Side-chain swaps in a minibinder against a Corynebacterium BIG2 domain-containing protein

The target is a BIG2 domain-containing protein from Corynebacterium.

Target sequence: MKRFGALLLTTLTLTLPTACTNESEVDFEAPVYVTVDSLDGAKVTITKHQPLVVPVGENLDADAWTEGSVDNETVAAFEPGPSFHAVGVGTTSAQLTNPDTGEVYTFTLVAK

Starting binder sequence: QNFSENYLSILAAKAQFSSYLKEKGLLDFYVVRVKDLSTEDAFDYELTFRRKSDGSERIIRVRYNKDKRRFKRIN

All structures and outcomes here are computed predictions, and none has been checked by experiment.

Problem: Compared with the starting design, does the A12D version bind the target better?

Solution: No, predicted binding declines. In helix 1 of the binder, A12 rests against target P31. With aspartate there, the binder has no reliable placement, possibly because a charge is costly to bury beside a proline ring. The start remains the working design.

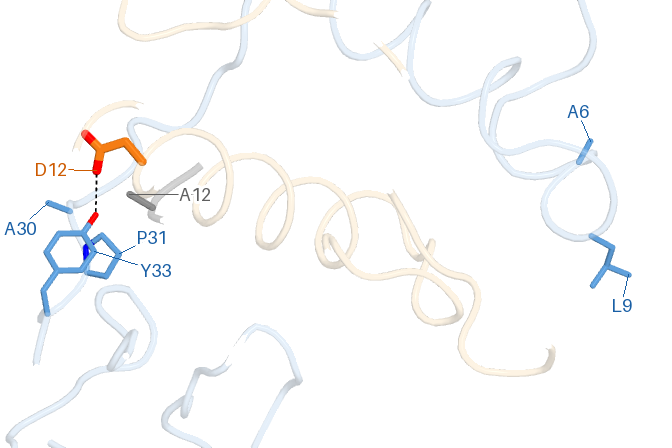
A12D near target A30, P31 and Y33, with the old side chain gray, the new one orange and target residues blue. Here and below, any dashes link polar atoms that lie close in one sampled model; the text goes by what most predictions agree on, which may be fewer bonds.

Problem: How is binding affected by A15P?

Solution: Negatively, the prediction says. Binder A15, also in helix 1, only grazes target P51, V53, S83 and H85, yet the variant finds no convincing pose. Proline lacks the backbone NH that a helix needs, so it probably distorts this one. A15 stays.

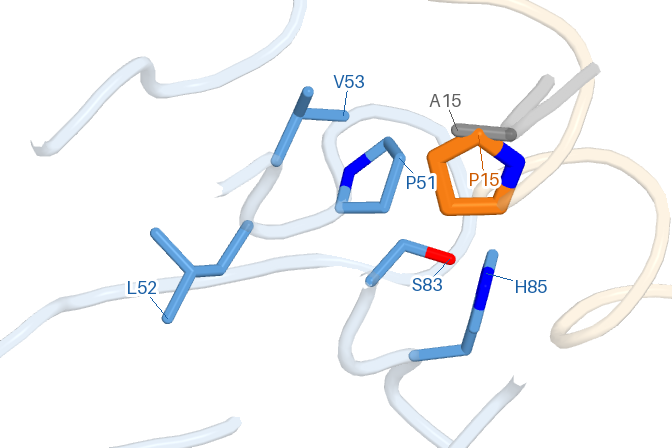
A15P laid onto the earlier design's pose, near target P51, V53, S83 and H85.

Problem: Does L8R leave binding unchanged?

Solution: No, modelled binding goes down. L8 in binder helix 1 lies against target Y33 and P55, and its backbone hydrogen-bonds to that tyrosine. With arginine the pose becomes uncertain, suggesting that these rings prefer a nonpolar neighbour to a long, charged one. L8 stays.

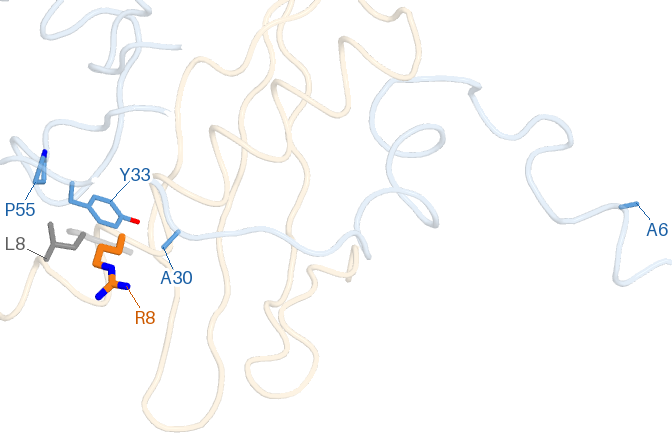
L8R with target A30, Y33 and P55.

Problem: Does V32F+D36W damage binding to the target?

Solution: It doesn't; predicted binding is about the same. On binder strand 1, V32 brushes target A62 and D36 brushes target R3, and neither aromatic replacement finds a lasting partner. The pose shifts: binder F49 and R58 gain target L16 and T15, respectively, while binder Y7 and Y20 lose target L60 and F28. The pair is not kept.

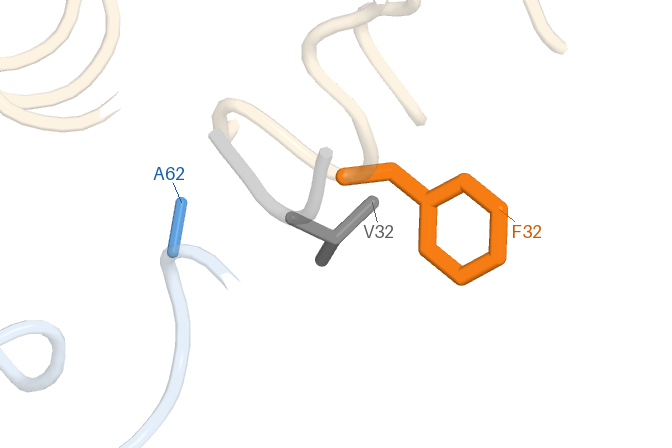
V32F with target A62.

Problem: Is F3D likely to be harmful to binding?

Solution: Yes, it is predicted to be harmful. F3, in the binder's opening loop, covers target P55, V56 and G57. The aspartate variant cannot be placed with confidence, plausibly because a small charged group is a poor substitute for a broad ring on this nonpolar stretch. F3 stays.

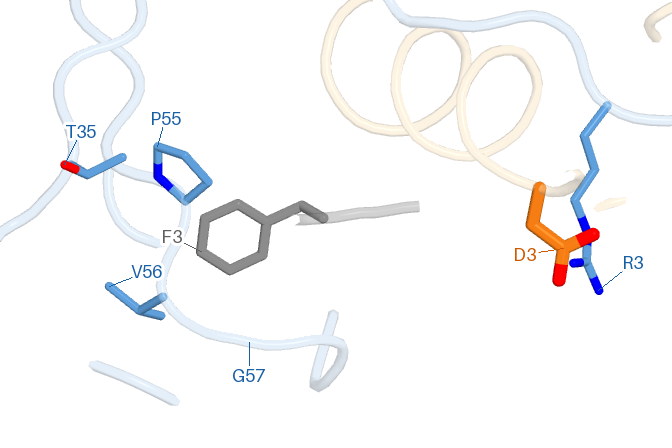
F3D laid onto the earlier design's pose, near target P55, V56 and G57.

Problem: Compared with the working design, does A12W+I60T improve binding?

Solution: No, computed binding is on a par. Where binder A12 meets only target P31, tryptophan also reaches target F28 and A30 and hydrogen-bonds to the E29 backbone. On binder strand 3, T60 touches target L16, whereas I60 has no regular partner. The pose shifts and helix 1 gains other contacts, but the extra touching brings no clear benefit. Neither swap is kept.

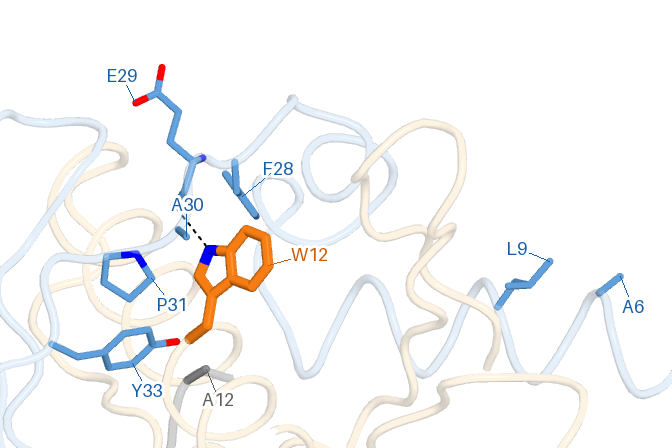
A12W with target F28, E29, A30 and P31.

Problem: How is binding affected by L8N+L21S?

Solution: Negatively, in the model. Both swaps put polar residues into binder helix 1, and no dependable pose results. Binder L8 sits against target Y33 and P55, while binder L21 only skims target L16. Losing L8 is the likelier cause, given L8R, but this step does not separate the two. Both leucines stay.

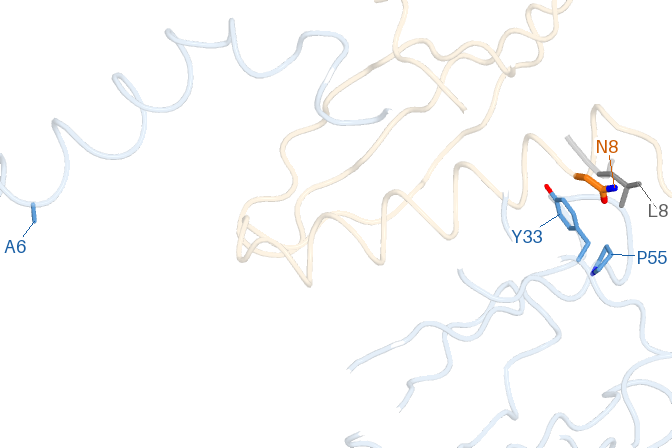
L8N with target Y33 and P55.

Problem: Does A12G leave binding unchanged?

Solution: No, predicted binding goes up sharply. Binder A12 presses on target P31, while glycine only brushes target P31 and Y33. The pose shifts, bringing binder F3, Q16 and F17 against target T35, P31 and V26, respectively. Binder Y7 and I10 leave target L60, and binder K22 loses its packing against target E79.

Removing the methyl group may let the helix settle into a better position. Size alone is not the explanation, since tryptophan is tolerated here alongside I60T. A12G enters the working design.

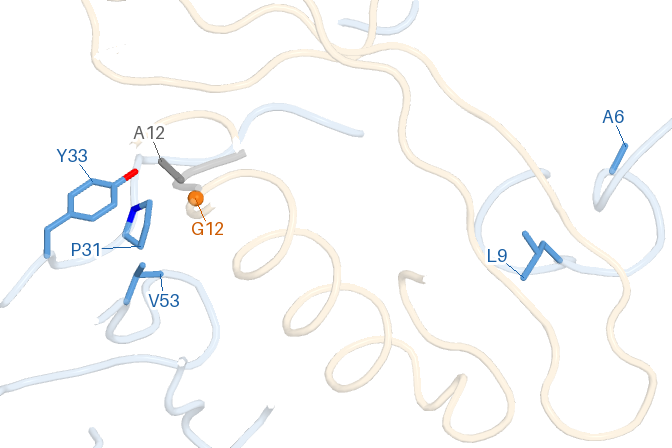
A12G with target P31, Y33 and V53.

Problem: Does R58E damage binding to the target?

Solution: It does; modelled binding suffers. R58 on binder strand 3 has no persistent target contact in the working design. Glutamate lies against target T15, L16 and P17 and hydrogen-bonds to the L16 backbone, and binder F49 also reaches that leucine. These gains do not explain the decline. R58 stays.

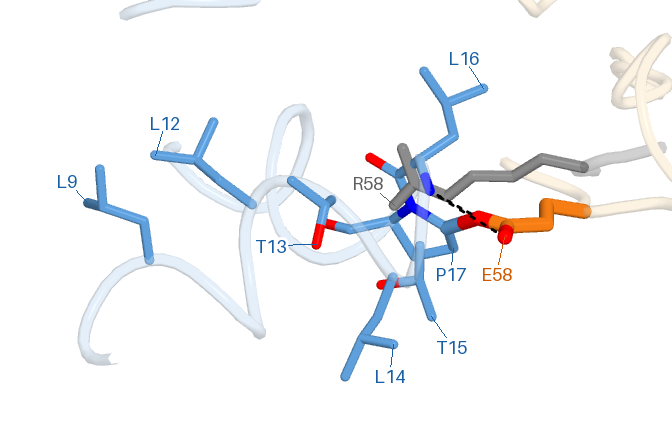
R58E with target T15, L16 and P17.

Problem: Is E57V+R70F likely to be harmful to binding?

Solution: Yes, the predicted harm is large. Position 57 on binder strand 3 makes no consistent contact before or after. R70 on binder strand 4 lies along target D27, F28 and E29, holding D27 through a salt bridge and a hydrogen bond to its backbone. Phenylalanine can form neither and merely grazes target E23 and S24.

In the shifted pose, binder F17 and R73 lose target V26, though binder F71 gains packing on target F28. R70F is the probable culprit, but it is not tested alone. Neither swap is kept.

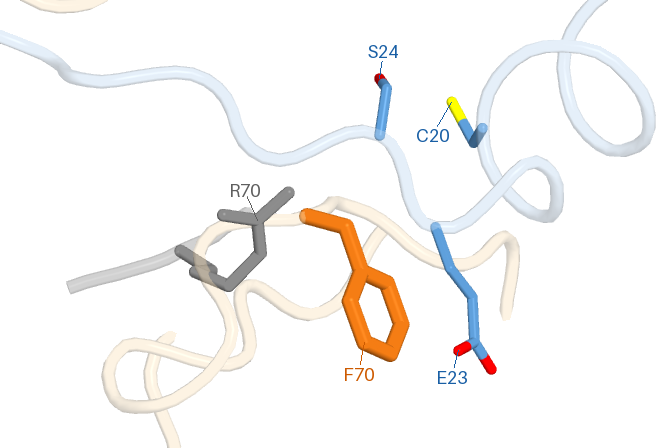
R70F with the old binder laid onto the new pose, near target C20, E23 and S24.

Problem: Compared with the working design, does K22R+F71Y improve binding?

Solution: Yes, computed binding improves greatly. In binder helix 1, R22 keeps the lysine's salt bridge to target E79. On binder strand 4, Y71 keeps the backbone-to-backbone hydrogen bond with target F28 but loses the phenylalanine's contact with target A30. Binder R73 loses its backbone bond to target V26.

Arginine may engage the carboxylate better, and tyrosine may suit a partly exposed site, but the contacts neither explain the gain nor assign it to one swap. Both join A12G in the working design.

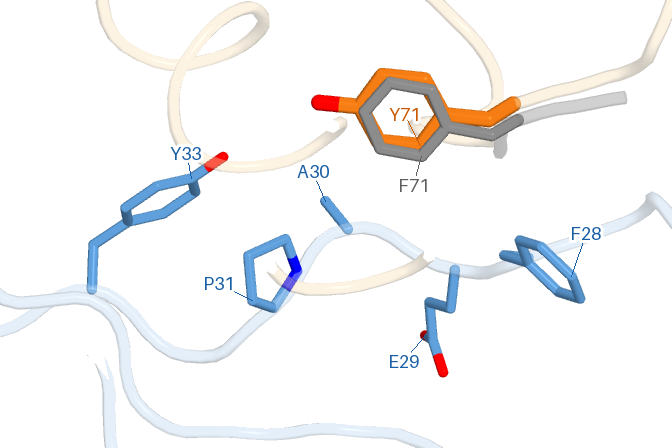
F71Y with target F28, E29 and A30.

Problem: How is binding affected by R58E in this new working design?

Solution: It isn't, really, according to the prediction. Binder R58 now leans on target T13 and L16, and glutamate trades these for target P17. The same swap does harm in the earlier step, so its effect appears to depend on the rest of the binder. R58 stays.

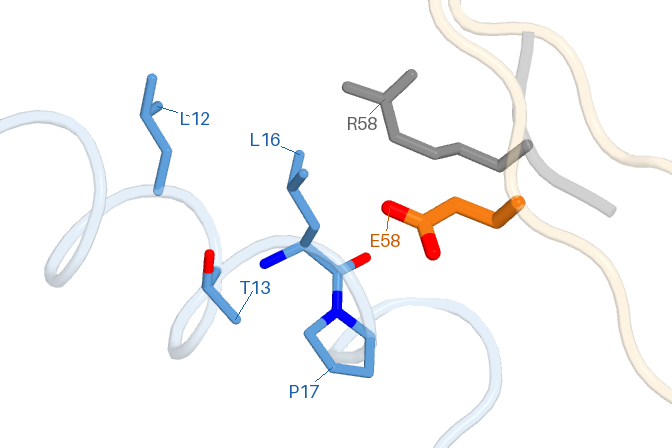
R58E with target T13, L16 and P17.

Problem: Does Q16G leave binding unchanged?

Solution: No, predicted binding goes up. Q16 in binder helix 1 contacts target F28, P31 and P51 and hydrogen-bonds to the backbones of target E29 and H49. Glycine only skims target F28 and E29. However, binder Y20 and I60 now reach target V26, and binder E23 reaches target H49.

Binder K14 loses a salt bridge to target D63, and binder R70 loses its packing and backbone contact with target D27. As with A12G, removing a side chain may let the neighbours fit better. Q16G is carried forward.

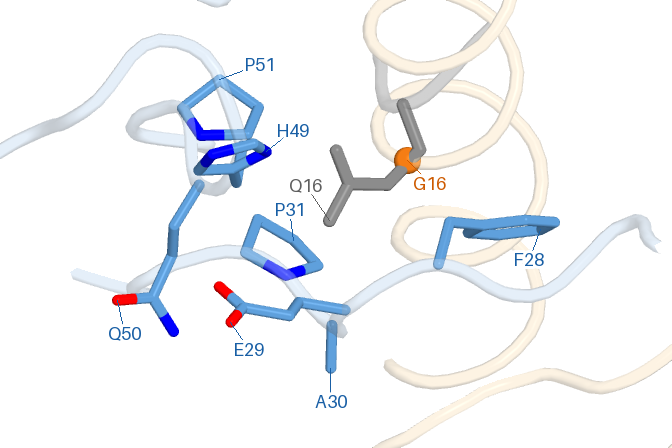
Q16G with target F28, E29, P31, H49 and P51.

Problem: Does A42S damage binding to the target?

Solution: It doesn't; modelled binding is stable. Position 42 lies in a binder loop, where neither residue holds on to the target, so a small polar swap is plausibly easy to absorb. Binder R73 loses its hydrogen bond and packing with target E23 at no evident cost. The swap is not kept.

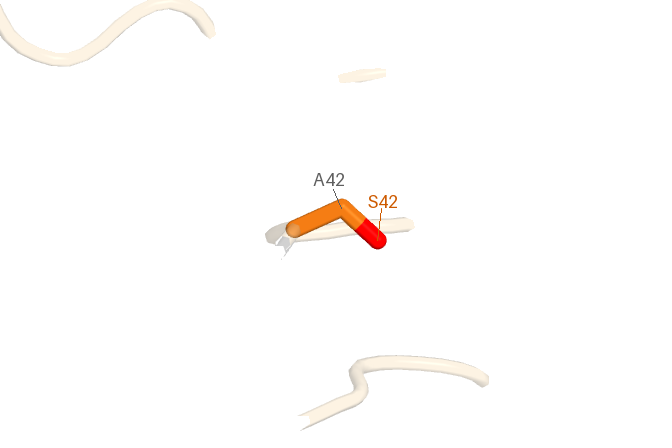
A42S with the old binder laid onto the new pose and no target residue close enough to draw.

Problem: Is R70N likely to be harmful to binding?

Solution: No, it is predicted to be neutral. Binder R70 forms salt bridges with target D27 and E29, which asparagine replaces with a hydrogen bond to D27. Binder V62 gains target F28, while binder Y64 loses target A30. Taken with E57V+R70F, this suggests that a polar link to target D27 matters more than positive charge. R70 stays.

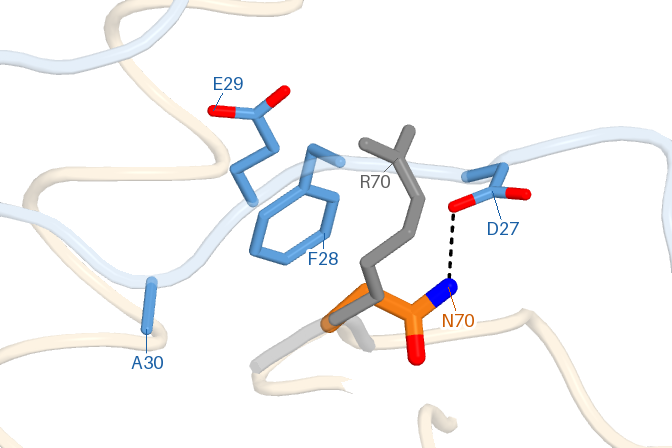
R70N with target D27, F28 and E29.

Problem: Compared with the working design, does F3W+F17N improve binding?

Solution: No, computed binding declines steeply. Binder F3 spans target T35, P55, V56 and G57, and F17 in binder helix 1 rests on target V26 and F28. The variant has no trustworthy pose. Tryptophan may be too bulky, asparagine may be too polar, or both; this step cannot tell. Neither swap is kept.

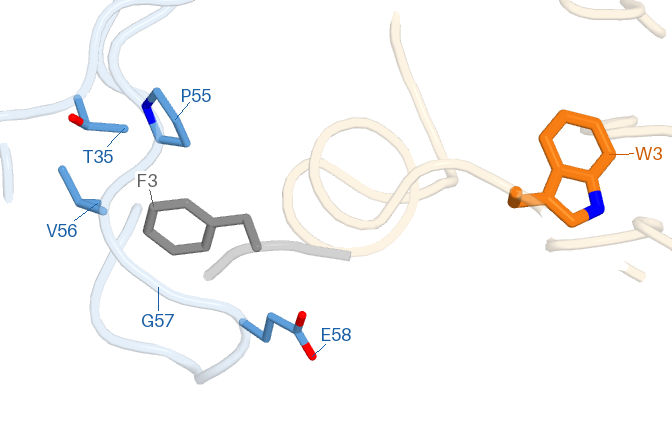
F3W laid onto the earlier design's pose, near target T35, P55, V56 and G57.

The best design overall carries A12G+Q16G+K22R+F71Y. It is predicted to bind far better than the start, and its interface is modelled with confidence.

Final binder sequence: QNFSENYLSILGAKAGFSSYLREKGLLDFYVVRVKDLSTEDAFDYELTFRRKSDGSERIIRVRYNKDKRRYKRIN

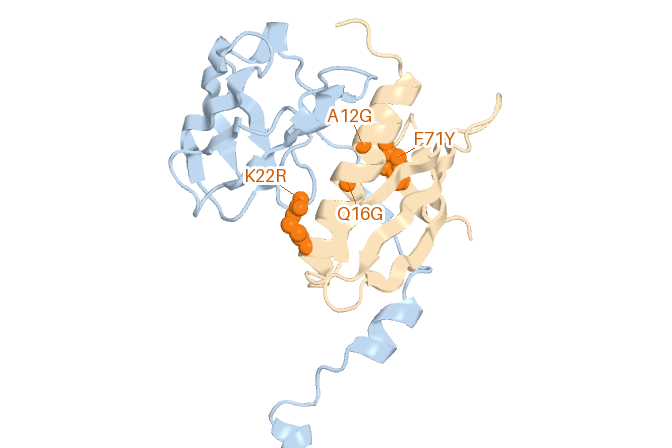
The whole final complex, with the target pale blue, the binder pale orange and the side chains that differ from the start as orange spheres.

The predictions favor a binder that covers two largely nonpolar patches with aromatic and aliphatic side chains. Binder F3, L8 and L11 gather around target P55, with binder Y7 alongside at target G57 and E58, while binder F17 and Y20 cover target V26 and F28. Between these groups, glycine is favored at binder positions 12 and 16, even though it usually weakens a helix.

The favored binder also pairs strand 4 with the target's backbone, joining binder R69, Y71 and R73 to target A30, F28 and V26 in the final model. It offers a positive side chain at position 22 to target E79, with R22 and Y71 supported only as a pair, and a polar one at position 70, arginine or asparagine, to target D27.

The predictions argue against aspartate at binder positions 3 and 12, arginine at 8 and proline at 15, and glutamate at 58 is neutral at best. Paired swaps also cast suspicion on asparagine at 8 or 17, tryptophan at 3 and phenylalanine at 70. Added contacts alone are a poor guide: the predictions favor keeping the nonpolar anchors and leaving room between them.